# Design review: a minibinder for zinc D-Ala-D-Ala carboxypeptidase

Target, zinc D-Ala-D-Ala carboxypeptidase (possibly one domain of it): MLLTPNFHLEEFTRTATGLPNVPNREERAELQALAVRVLQPLRDSIGKPVYITSGFRSAAVNRAVGGVAASQHRSGQAADIQVEGMSSMALARRIVALQLPFDQLIEEFGEWVHVSHAPQPRRQQLTAVRRAGRTRYLHGLR

Starting binder, 64 residues: KELTLKEYKKRFKKYMKFLRKRAPHYINWSELTKLFYKAYEKGDIKKLKKVFEKAKKLYEKVKK

Predicted complex (target, then binder):
Amino acid sequence: MLLTPNFHLEEFTRTATGLPNVPNREERAELQALAVRVLQPLRDSIGKPVYITSGFRSAAVNRAVGGVAASQHRSGQAADIQVEGMSSMALARRIVALQLPFDQLIEEFGEWVHVSHAPQPRRQQLTAVRRAGRTRYLHGLR
Amino acid sequence: KELTLKEYKKRFKKYMKFLRKRAPHYINWSELTKLFYKAYEKGDIKKLKKVFEKAKKLYEKVKK
Repeated sequence: MLLTPNFHLEEFTRTATGLPNVPNREERAELQALAVRVLQPLRDSIGKPVYITSGFRSAAVNRAVGGVAASQHRSGQAADIQVEGMSSMALARRIVALQLPFDQLIEEFGEWVHVSHAPQPRRQQLTAVRRAGRTRYLHGLR
Repeated sequence: KELTLKEYKKRFKKYMKFLRKRAPHYINWSELTKLFYKAYEKGDIKKLKKVFEKAKKLYEKVKK
């Protein structure tokens, strides 16, 4: 199912967990909003594929990967993304520079970007790092 | 031949760096990374090895 010119629903529902991962109608509508308002404009600006490295997570999938219960991946509002040839920090900063309507934007571990959309976006910016074997969230893109 | 947690982590990071660079579309690698670190933080060797072997298998497949 095509959500936008460059984003298919299936890109958001693939999972490495082997668990069922089928979004309902409301969750698909959230995925479409994320794709339309954030991901497609980002892809158009960069001119290169935006890879979904984690998209929609059912409750079971989210639990398996250690996501928090209130994760926006659970509602279809978030995706973890990567662009070949761009660092995750450069990608995160491009999203800010394009003034895309994100709710939460996290540069995670120098490895990927978590981006979400919501009707009233917070524009929260964080950096996730691993320190002493634990995840820490720093304010801003650092 | 038993790897330590530190040795598993070092090899896993090597595999994921390679896979992210050479086959970024091939797998939900951020999910695989989250699964690994969840097991690592809990000291769950059984789950850790399962995730590690999945990453190793993919690495060897792509490297060919």

The target site combines strand residues, including Thr53, Ser54, Asp80 and Trp112, with a loop from Arg14 to Gly18 and a helix carrying Ala64 and Val65. The binder has three helices and lays helix 2 across this surface.

All structures and binding effects here are computed, not measured. Each candidate is made from, and compared with, the parent sequence, meaning the best design so far. Edited residues always belong to the binder, and the residues they contact belong to the target.

## Helix 1 and the central contacts

The first candidate carries Leu5Pro, at a helix 1 position with no steady target contact. The binder is predicted to end up binding better, and this becomes the parent sequence. Pro5 also stays clear of the target, so contacts do not explain the gain. Proline is often tolerated in a helix's first turn and may stiffen it here.

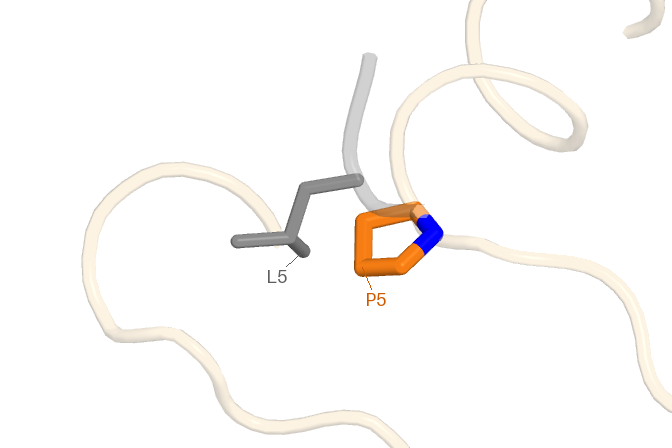
Leu5Pro, with no target residue close enough to draw; close-ups show the old side chain in gray, the new one in orange and target residues in blue. These views use one predicted model apiece and draw its polar contacts as dashes; the text follows the consensus of the predictions, so the two can differ.

Next is Arg20Tyr/Asn28Asp/Lys34Arg/Tyr37Trp. Arg20 grazes target Gln82 and Glu111, Asn28 hydrogen-bonds to the Arg14 backbone, and Tyr37 rests on Arg130. Lys34 forms a salt bridge with Asp80 and lies against Val65 and Trp112, near the like-charged Arg57. Predicted binding is far worse than for the parent sequence. No reliable pose emerges, and the loss cannot be assigned to any single edit.

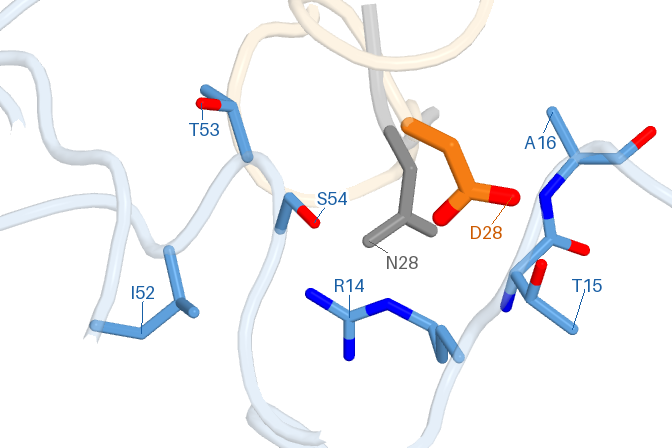
Asn28Asp, with target Arg14, Thr15, Ala16, Thr53 and Ser54.

## The C-terminal end and the rim at target Ala16

Lys64Arg changes the binder's last residue, which has no lasting contact with the target. Computed affinity goes down. Arg64 makes no contact either, but binder Glu31 loses its hold on target Ser54, and binder Leu32 leaves Ala16. Why such a mild, remote edit would do this is unclear.

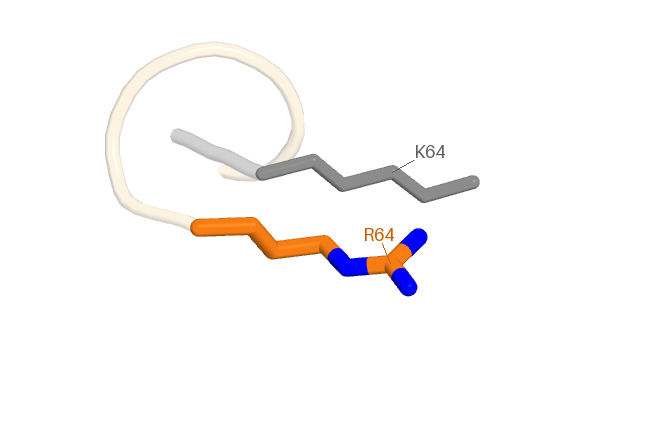
Lys64Arg, with no target residue near enough to show.

Leu58Gln replaces a helix 3 residue that stands off the target. Association is predicted to be disfavored relative to the parent sequence. Gln58 touches no target residue steadily, while binder Glu31 lets go of Ser54 and binder Lys34 loses its salt bridge to Asp80. The leucine may support the binder's own helix packing, which a polar amide would do less well.

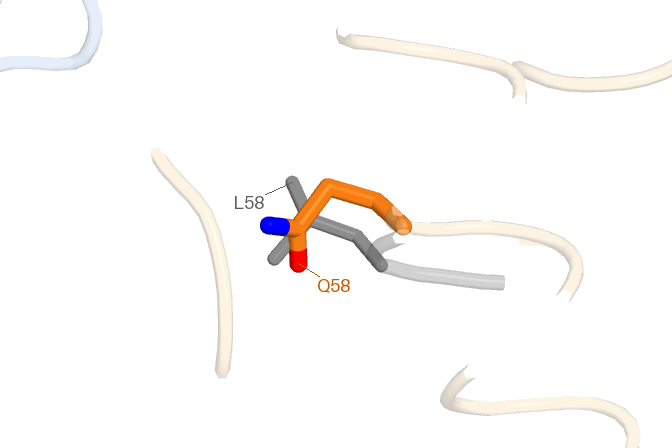
Leu58Gln, with no target residue in range.

Glu31Gly removes a helix 2 side chain that hydrogen-bonds to target Thr15, Ser54 and the Ala16 backbone and lies against Val65. One would expect this candidate to bind far more weakly. It has no dependable pose. Glycine cannot supply those side-chain bonds and also tends to loosen helices, so both effects probably contribute.

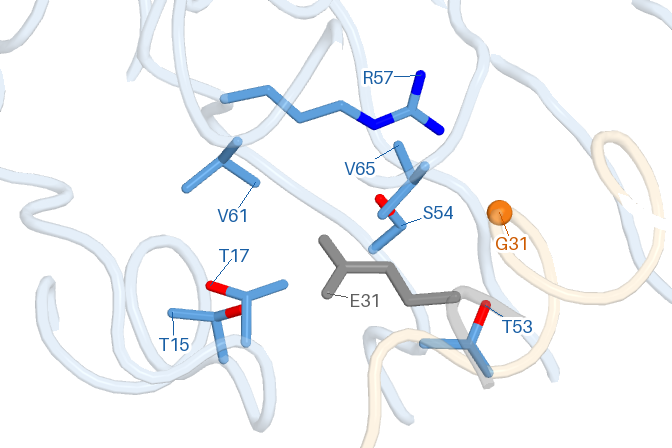
Glu31Gly, with target Thr15, Thr17, Ser54, Arg57 and Val65.

Lys54Ile alters the helix 3 lysine that hydrogen-bonds to the backbone of target Ala16. The binder comes out binding worse in the prediction. Ile54 keeps no steady contact, and binder Lys38 also loses its bond to the target Ala64 backbone. Isoleucine lacks lysine's reach and its hydrogen-bond donor, which likely matters at this rim.

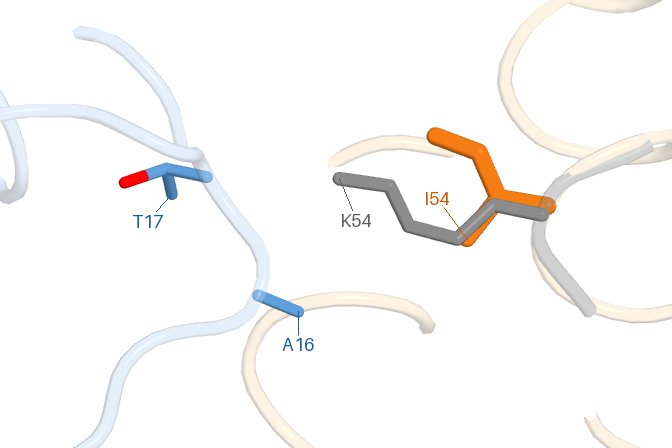
Lys54Ile, with target Ala16 and Thr17.

## Helix 2 and its flanking helices

In Lys34Asn/Phe36Leu/Glu53Asp/Lys54Ile, Lys34 starts out on target Asp80, Val65 and Trp112, and Lys54 on the Ala16 backbone; Phe36 and Glu53 are off the interface. The computed result is worse than for the parent sequence. Asn34 retains only Trp112, Ile54 just brushes Ala16, and the other edited positions stay out of contact. Binder Glu31 and Lys38 lose their bonds to target Ser54 and Ala64. Lys54Ile is unfavorable alone and could account for this, leaving the other edits unresolved.

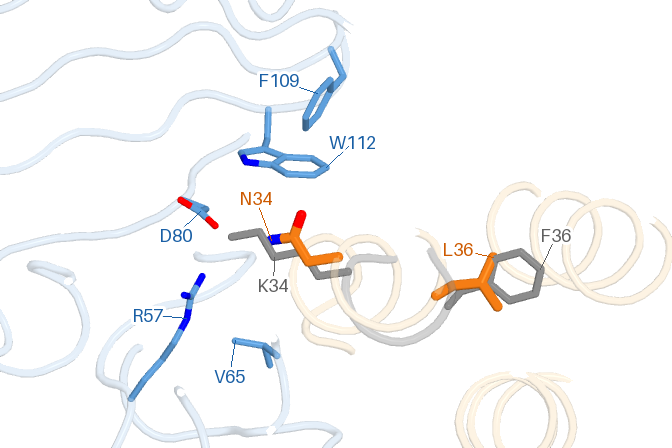
Lys34Asn and Phe36Leu, with target Arg57, Val65, Asp80, Phe109 and Trp112.

The next candidate is Ile27Phe/Ser30Glu/Lys34Leu/Lys64Arg. Ser30 hydrogen-bonds to target Thr53 and Asp80 and lies against Trp112, Lys34 pairs with Asp80 beside Arg57, and Ile27 and Lys64 have no steady partner. Predicted affinity goes up, and all four edits enter the parent sequence.

Glu30 keeps a bond to Thr53 and packs against Ser54, Trp112 and the like-charged Asp80. Leu34 sits on Val65, giving up the salt bridge but also the probable repulsion from Arg57. Phe27 and Arg64 remain out of contact. Binder Arg20 gains a salt bridge to Glu111, while binder Pro24 leaves Tyr51 and binder Trp29 loses its Gln82 bond and Glu111 contact. No edit can take sole credit, and Lys64Arg by itself was unfavorable.

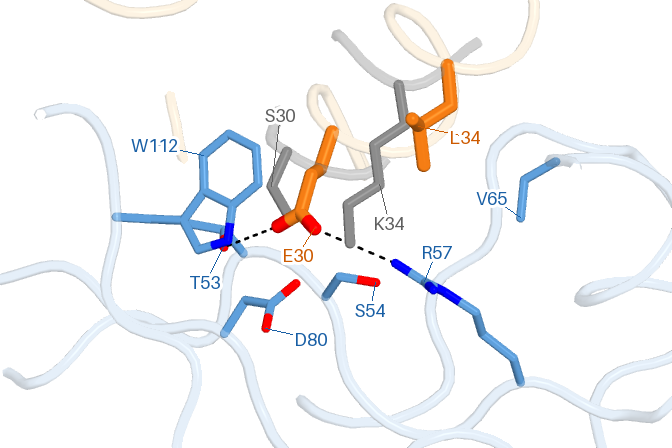
Ser30Glu and Lys34Leu, with target Thr53, Ser54, Arg57, Val65, Asp80 and Trp112.

Lys6Glu reverses a charge in helix 1, away from the target. Modelled association is strongly disfavored relative to the new parent sequence. Glu6 makes no contact, yet binder Leu32 and Leu35 lift off the Ala16–Thr17 loop, while binder Glu30 and Tyr37 gain packing on Thr53 and Arg130. This suggests a shifted pose, though its cause is not apparent.

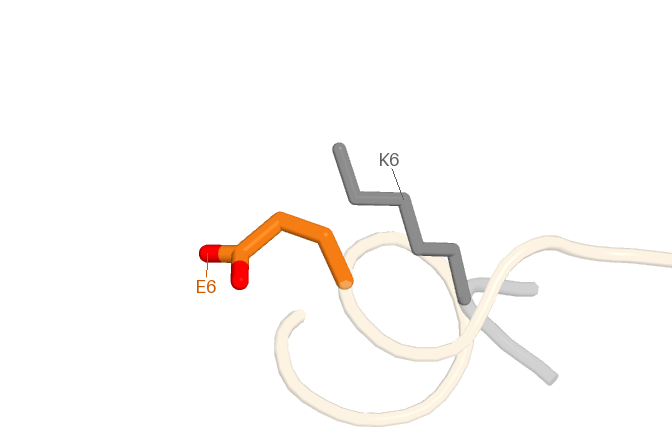
Lys6Glu, with no target residue close enough to appear.

Lys9Glu makes the same reversal a turn further along, again where there is no steady contact. This candidate would be expected to bind much more weakly. Glu9 stays off the target, and the only change is that binder Glu30 gains packing on Thr53, which does not explain the drop. These lysines may matter through overall charge or the binder's fold.

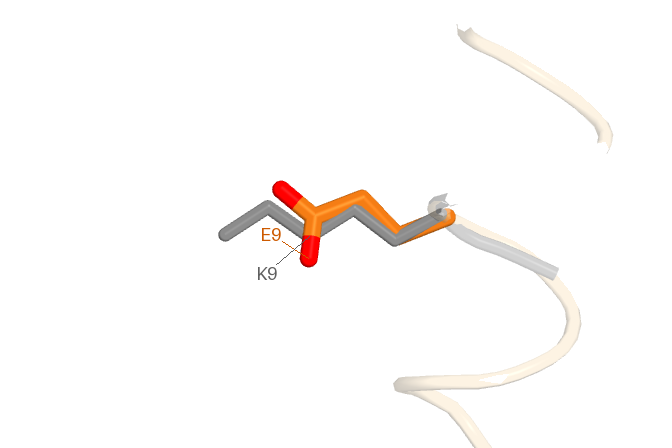
Lys9Glu, with no target residue within drawing distance.

Arg20Pro/Glu30Asp/Leu32Ile/Lys54Glu changes the salt bridge from Arg20 to target Glu111, the contacts of Glu30 around Thr53, and those of Leu32 and Lys54 with Ala16. The binder is predicted to end up binding far worse. No credible pose is found. Proline late in helix 1 could break it, and Glu54 cannot donate lysine's hydrogen bond, but these effects cannot be separated.

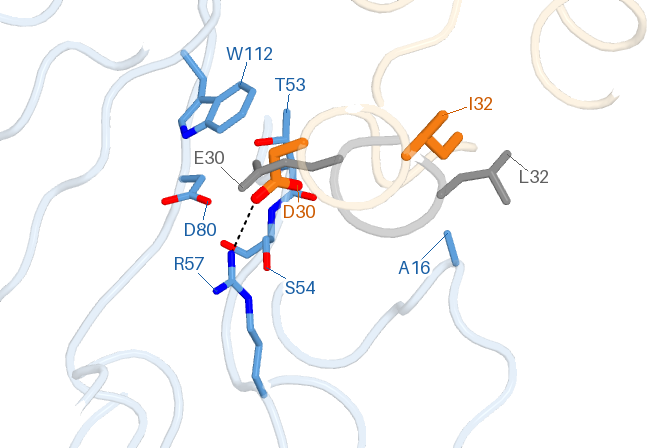
Glu30Asp and Leu32Ile, with target Ala16, Thr53, Ser54, Arg57, Asp80 and Trp112.

Lys54Ile is now tried on the current parent sequence, where Lys54 still bonds to the target Ala16 backbone. Computed binding is far worse. Ile54 again has no steady partner. Binder Leu32 and Leu35 leave Ala16 and binder Asn28 leaves Thr15, while binder Arg20 and Trp29 make more contact with Glu111. The lysine plausibly tethers the binder to the target loop.

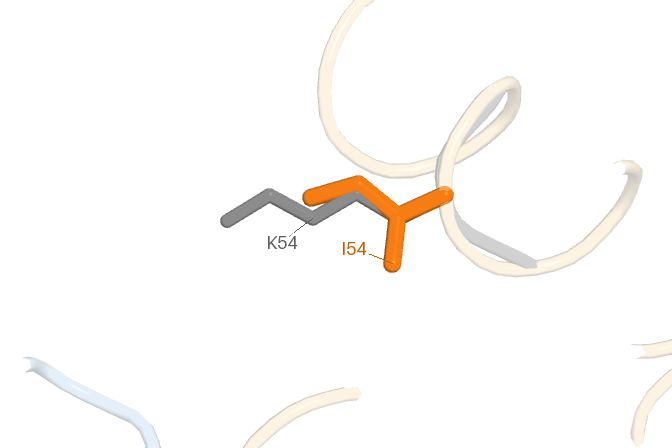
Lys54Ile, with the earlier binder superposed on the new pose and no target residue near enough to draw.

## The surface from target Thr53 to Val65 and Ala16

Glu30Met replaces the glutamate that bonds to target Thr53 and lies against Ser54, Asp80 and Trp112. Predicted affinity falls steeply. There is no trustworthy pose to inspect. Methionine removes the like-charge pairing with Asp80, so that alone is evidently not enough; its long, flexible chain may fit poorly without a hydrogen bond to hold it.

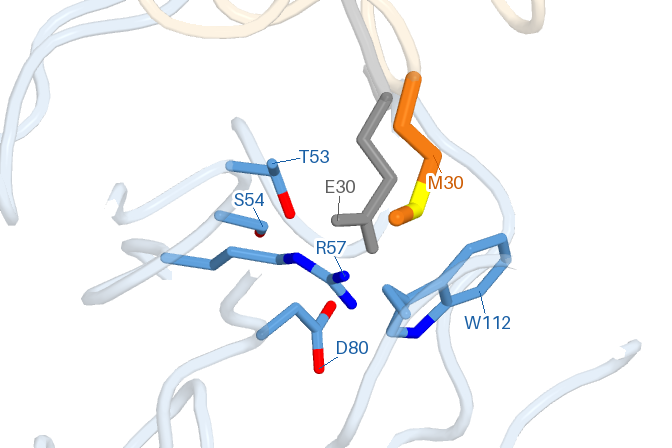
Glu30Met, with target Thr53, Ser54, Arg57, Asp80 and Trp112.

Leu34Asn exchanges the leucine resting on target Val65 for a small amide. Association is computed to be heavily disfavored against the parent sequence. The complex has no well-defined pose. Asparagine probably covers Val65 poorly, consistent with its missing that residue in the earlier combination, and it is also a weaker helix former.

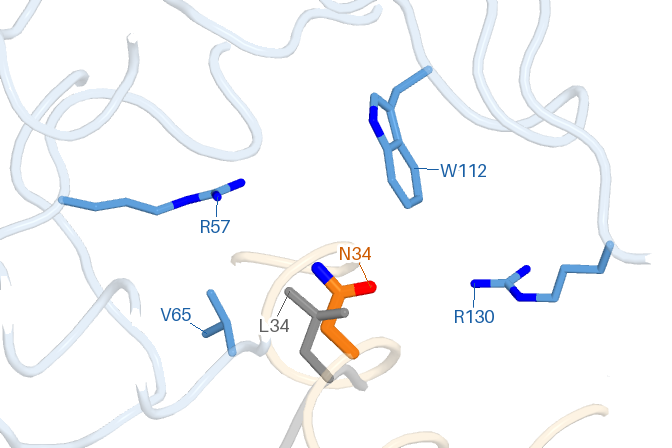
Leu34Asn, with target Arg57, Val65, Trp112 and Arg130.

Glu30Ile returns to the glutamate bonded to target Thr53 and lying beside Asp80. One would expect this candidate to bind more tightly, and it becomes the parent sequence. Ile30 packs against Thr53, Ser54, Asp80 and Trp112. Binder Asn28 gains a bond to the Thr53 backbone, binder Trp29 recovers its bond to Gln82, and binder Glu31 forms a salt bridge with Arg57. Given the methionine result, the likely advantage is a compact, branched shape that fills the space without placing a charge next to Asp80.

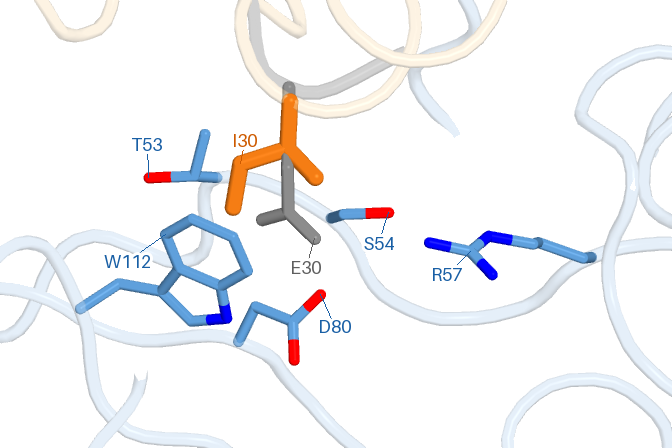
Glu30Ile, with target Thr53, Ser54, Arg57, Asp80 and Trp112.

In Arg20Tyr/Asn28Gln/Ile30Asn/Lys38Trp, every edited residue is at the interface. Arg20 pairs with target Glu111, Asn28 bonds to Ser54 and the Arg14 and Thr53 backbones, Ile30 packs between Thr53 and Trp112, and Lys38 bonds to the Arg63 and Ala64 backbones. The prediction has the binder ending up far worse. No convincing pose remains. Disturbing the center and both edges together may be too much, but no edit is isolated.

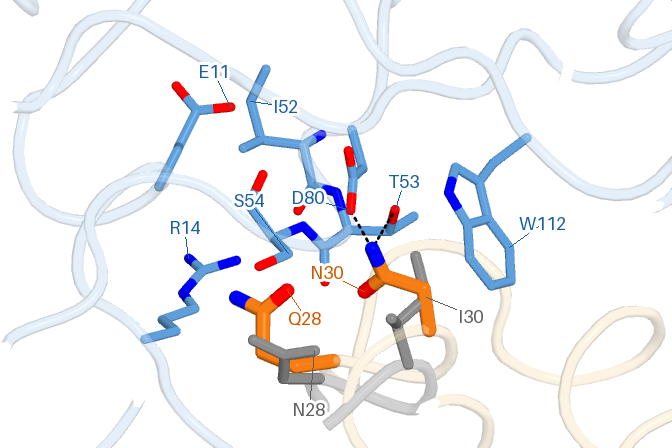
Asn28Gln and Ile30Asn, with target Arg14, Thr53, Ser54, Asp80 and Trp112.

Ile30Ala shortens the side chain lying against target Thr53, Ser54, Asp80 and Trp112. Modelled binding is worse than for the parent sequence. Ala30 keeps those contacts except Ser54. Binder Asn28 loses Thr15 and its bonds to Thr53 and Ser54, and new packing by binder Pro24, Asn28 and Thr33 apparently does not compensate. Alanine seems to fit but underfill the space.

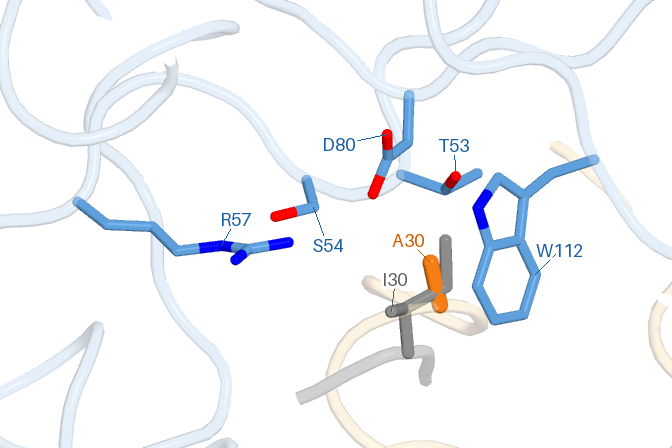
Ile30Ala, with target Thr53, Ser54, Arg57, Asp80 and Trp112.

Leu32Tyr enlarges the helix 2 residue that rests on target Ala16. Computed affinity drops sharply. Tyr32 still rests on Ala16, so the contacts offer no explanation. The larger ring may crowd the binder's own helices.

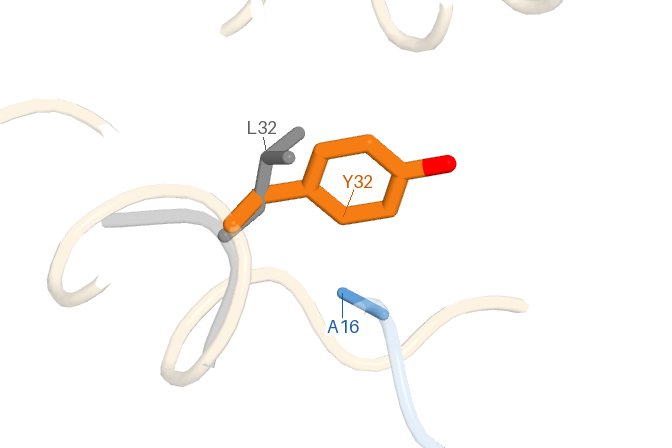
Leu32Tyr, with target Ala16.

## The resulting interface

The best design overall is the Glu30Ile candidate, which differs from the start by Leu5Pro/Ile27Phe/Ser30Ile/Lys34Leu/Lys64Arg. It is predicted to bind far better than the starting binder, with a confidently modelled interface.

Final sequence: KELTPKEYKKRFKKYMKFLRKRAPHYFNWIELTLLFYKAYEKGDIKKLKKVFEKAKKLYEKVKR

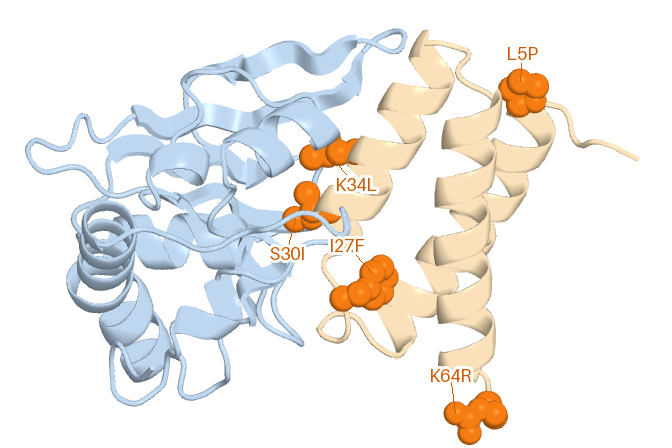
The final complex, with the target in pale blue, the binder in pale orange and side chains that differ from the start as orange spheres.

The predictions favor a binder whose helix 2 combines close nonpolar packing with well-placed polar groups. Binder position 30 does best with compact, branched isoleucine against target Thr53, Ser54, Asp80 and Trp112; alanine appears too small and methionine ill-shaped. Position 34 favors leucine over asparagine on target Val65, and position 32 favors leucine over tyrosine on Ala16. Binder Trp29, on Thr53, Gln82 and Trp112, and binder Leu35, on Ala16, Thr17, Ala64 and Val65, complete this packing, though neither is varied here.

Among polar residues, the clearest support is for binder Glu31, which engages target Thr15, Ala16 and Arg57, and binder Lys54, which reaches the Ala16 backbone. Binder Arg20, Asn28 and Lys38 also make specific polar contacts, but they are edited only in combinations, so their individual worth is uncertain.

The predictions argue against glycine at binder position 31, isoleucine at 54, glutamine at 58 and glutamate at 6 or 9. The last three positions have no steady target contact, so distance from the interface does not make an edit safe.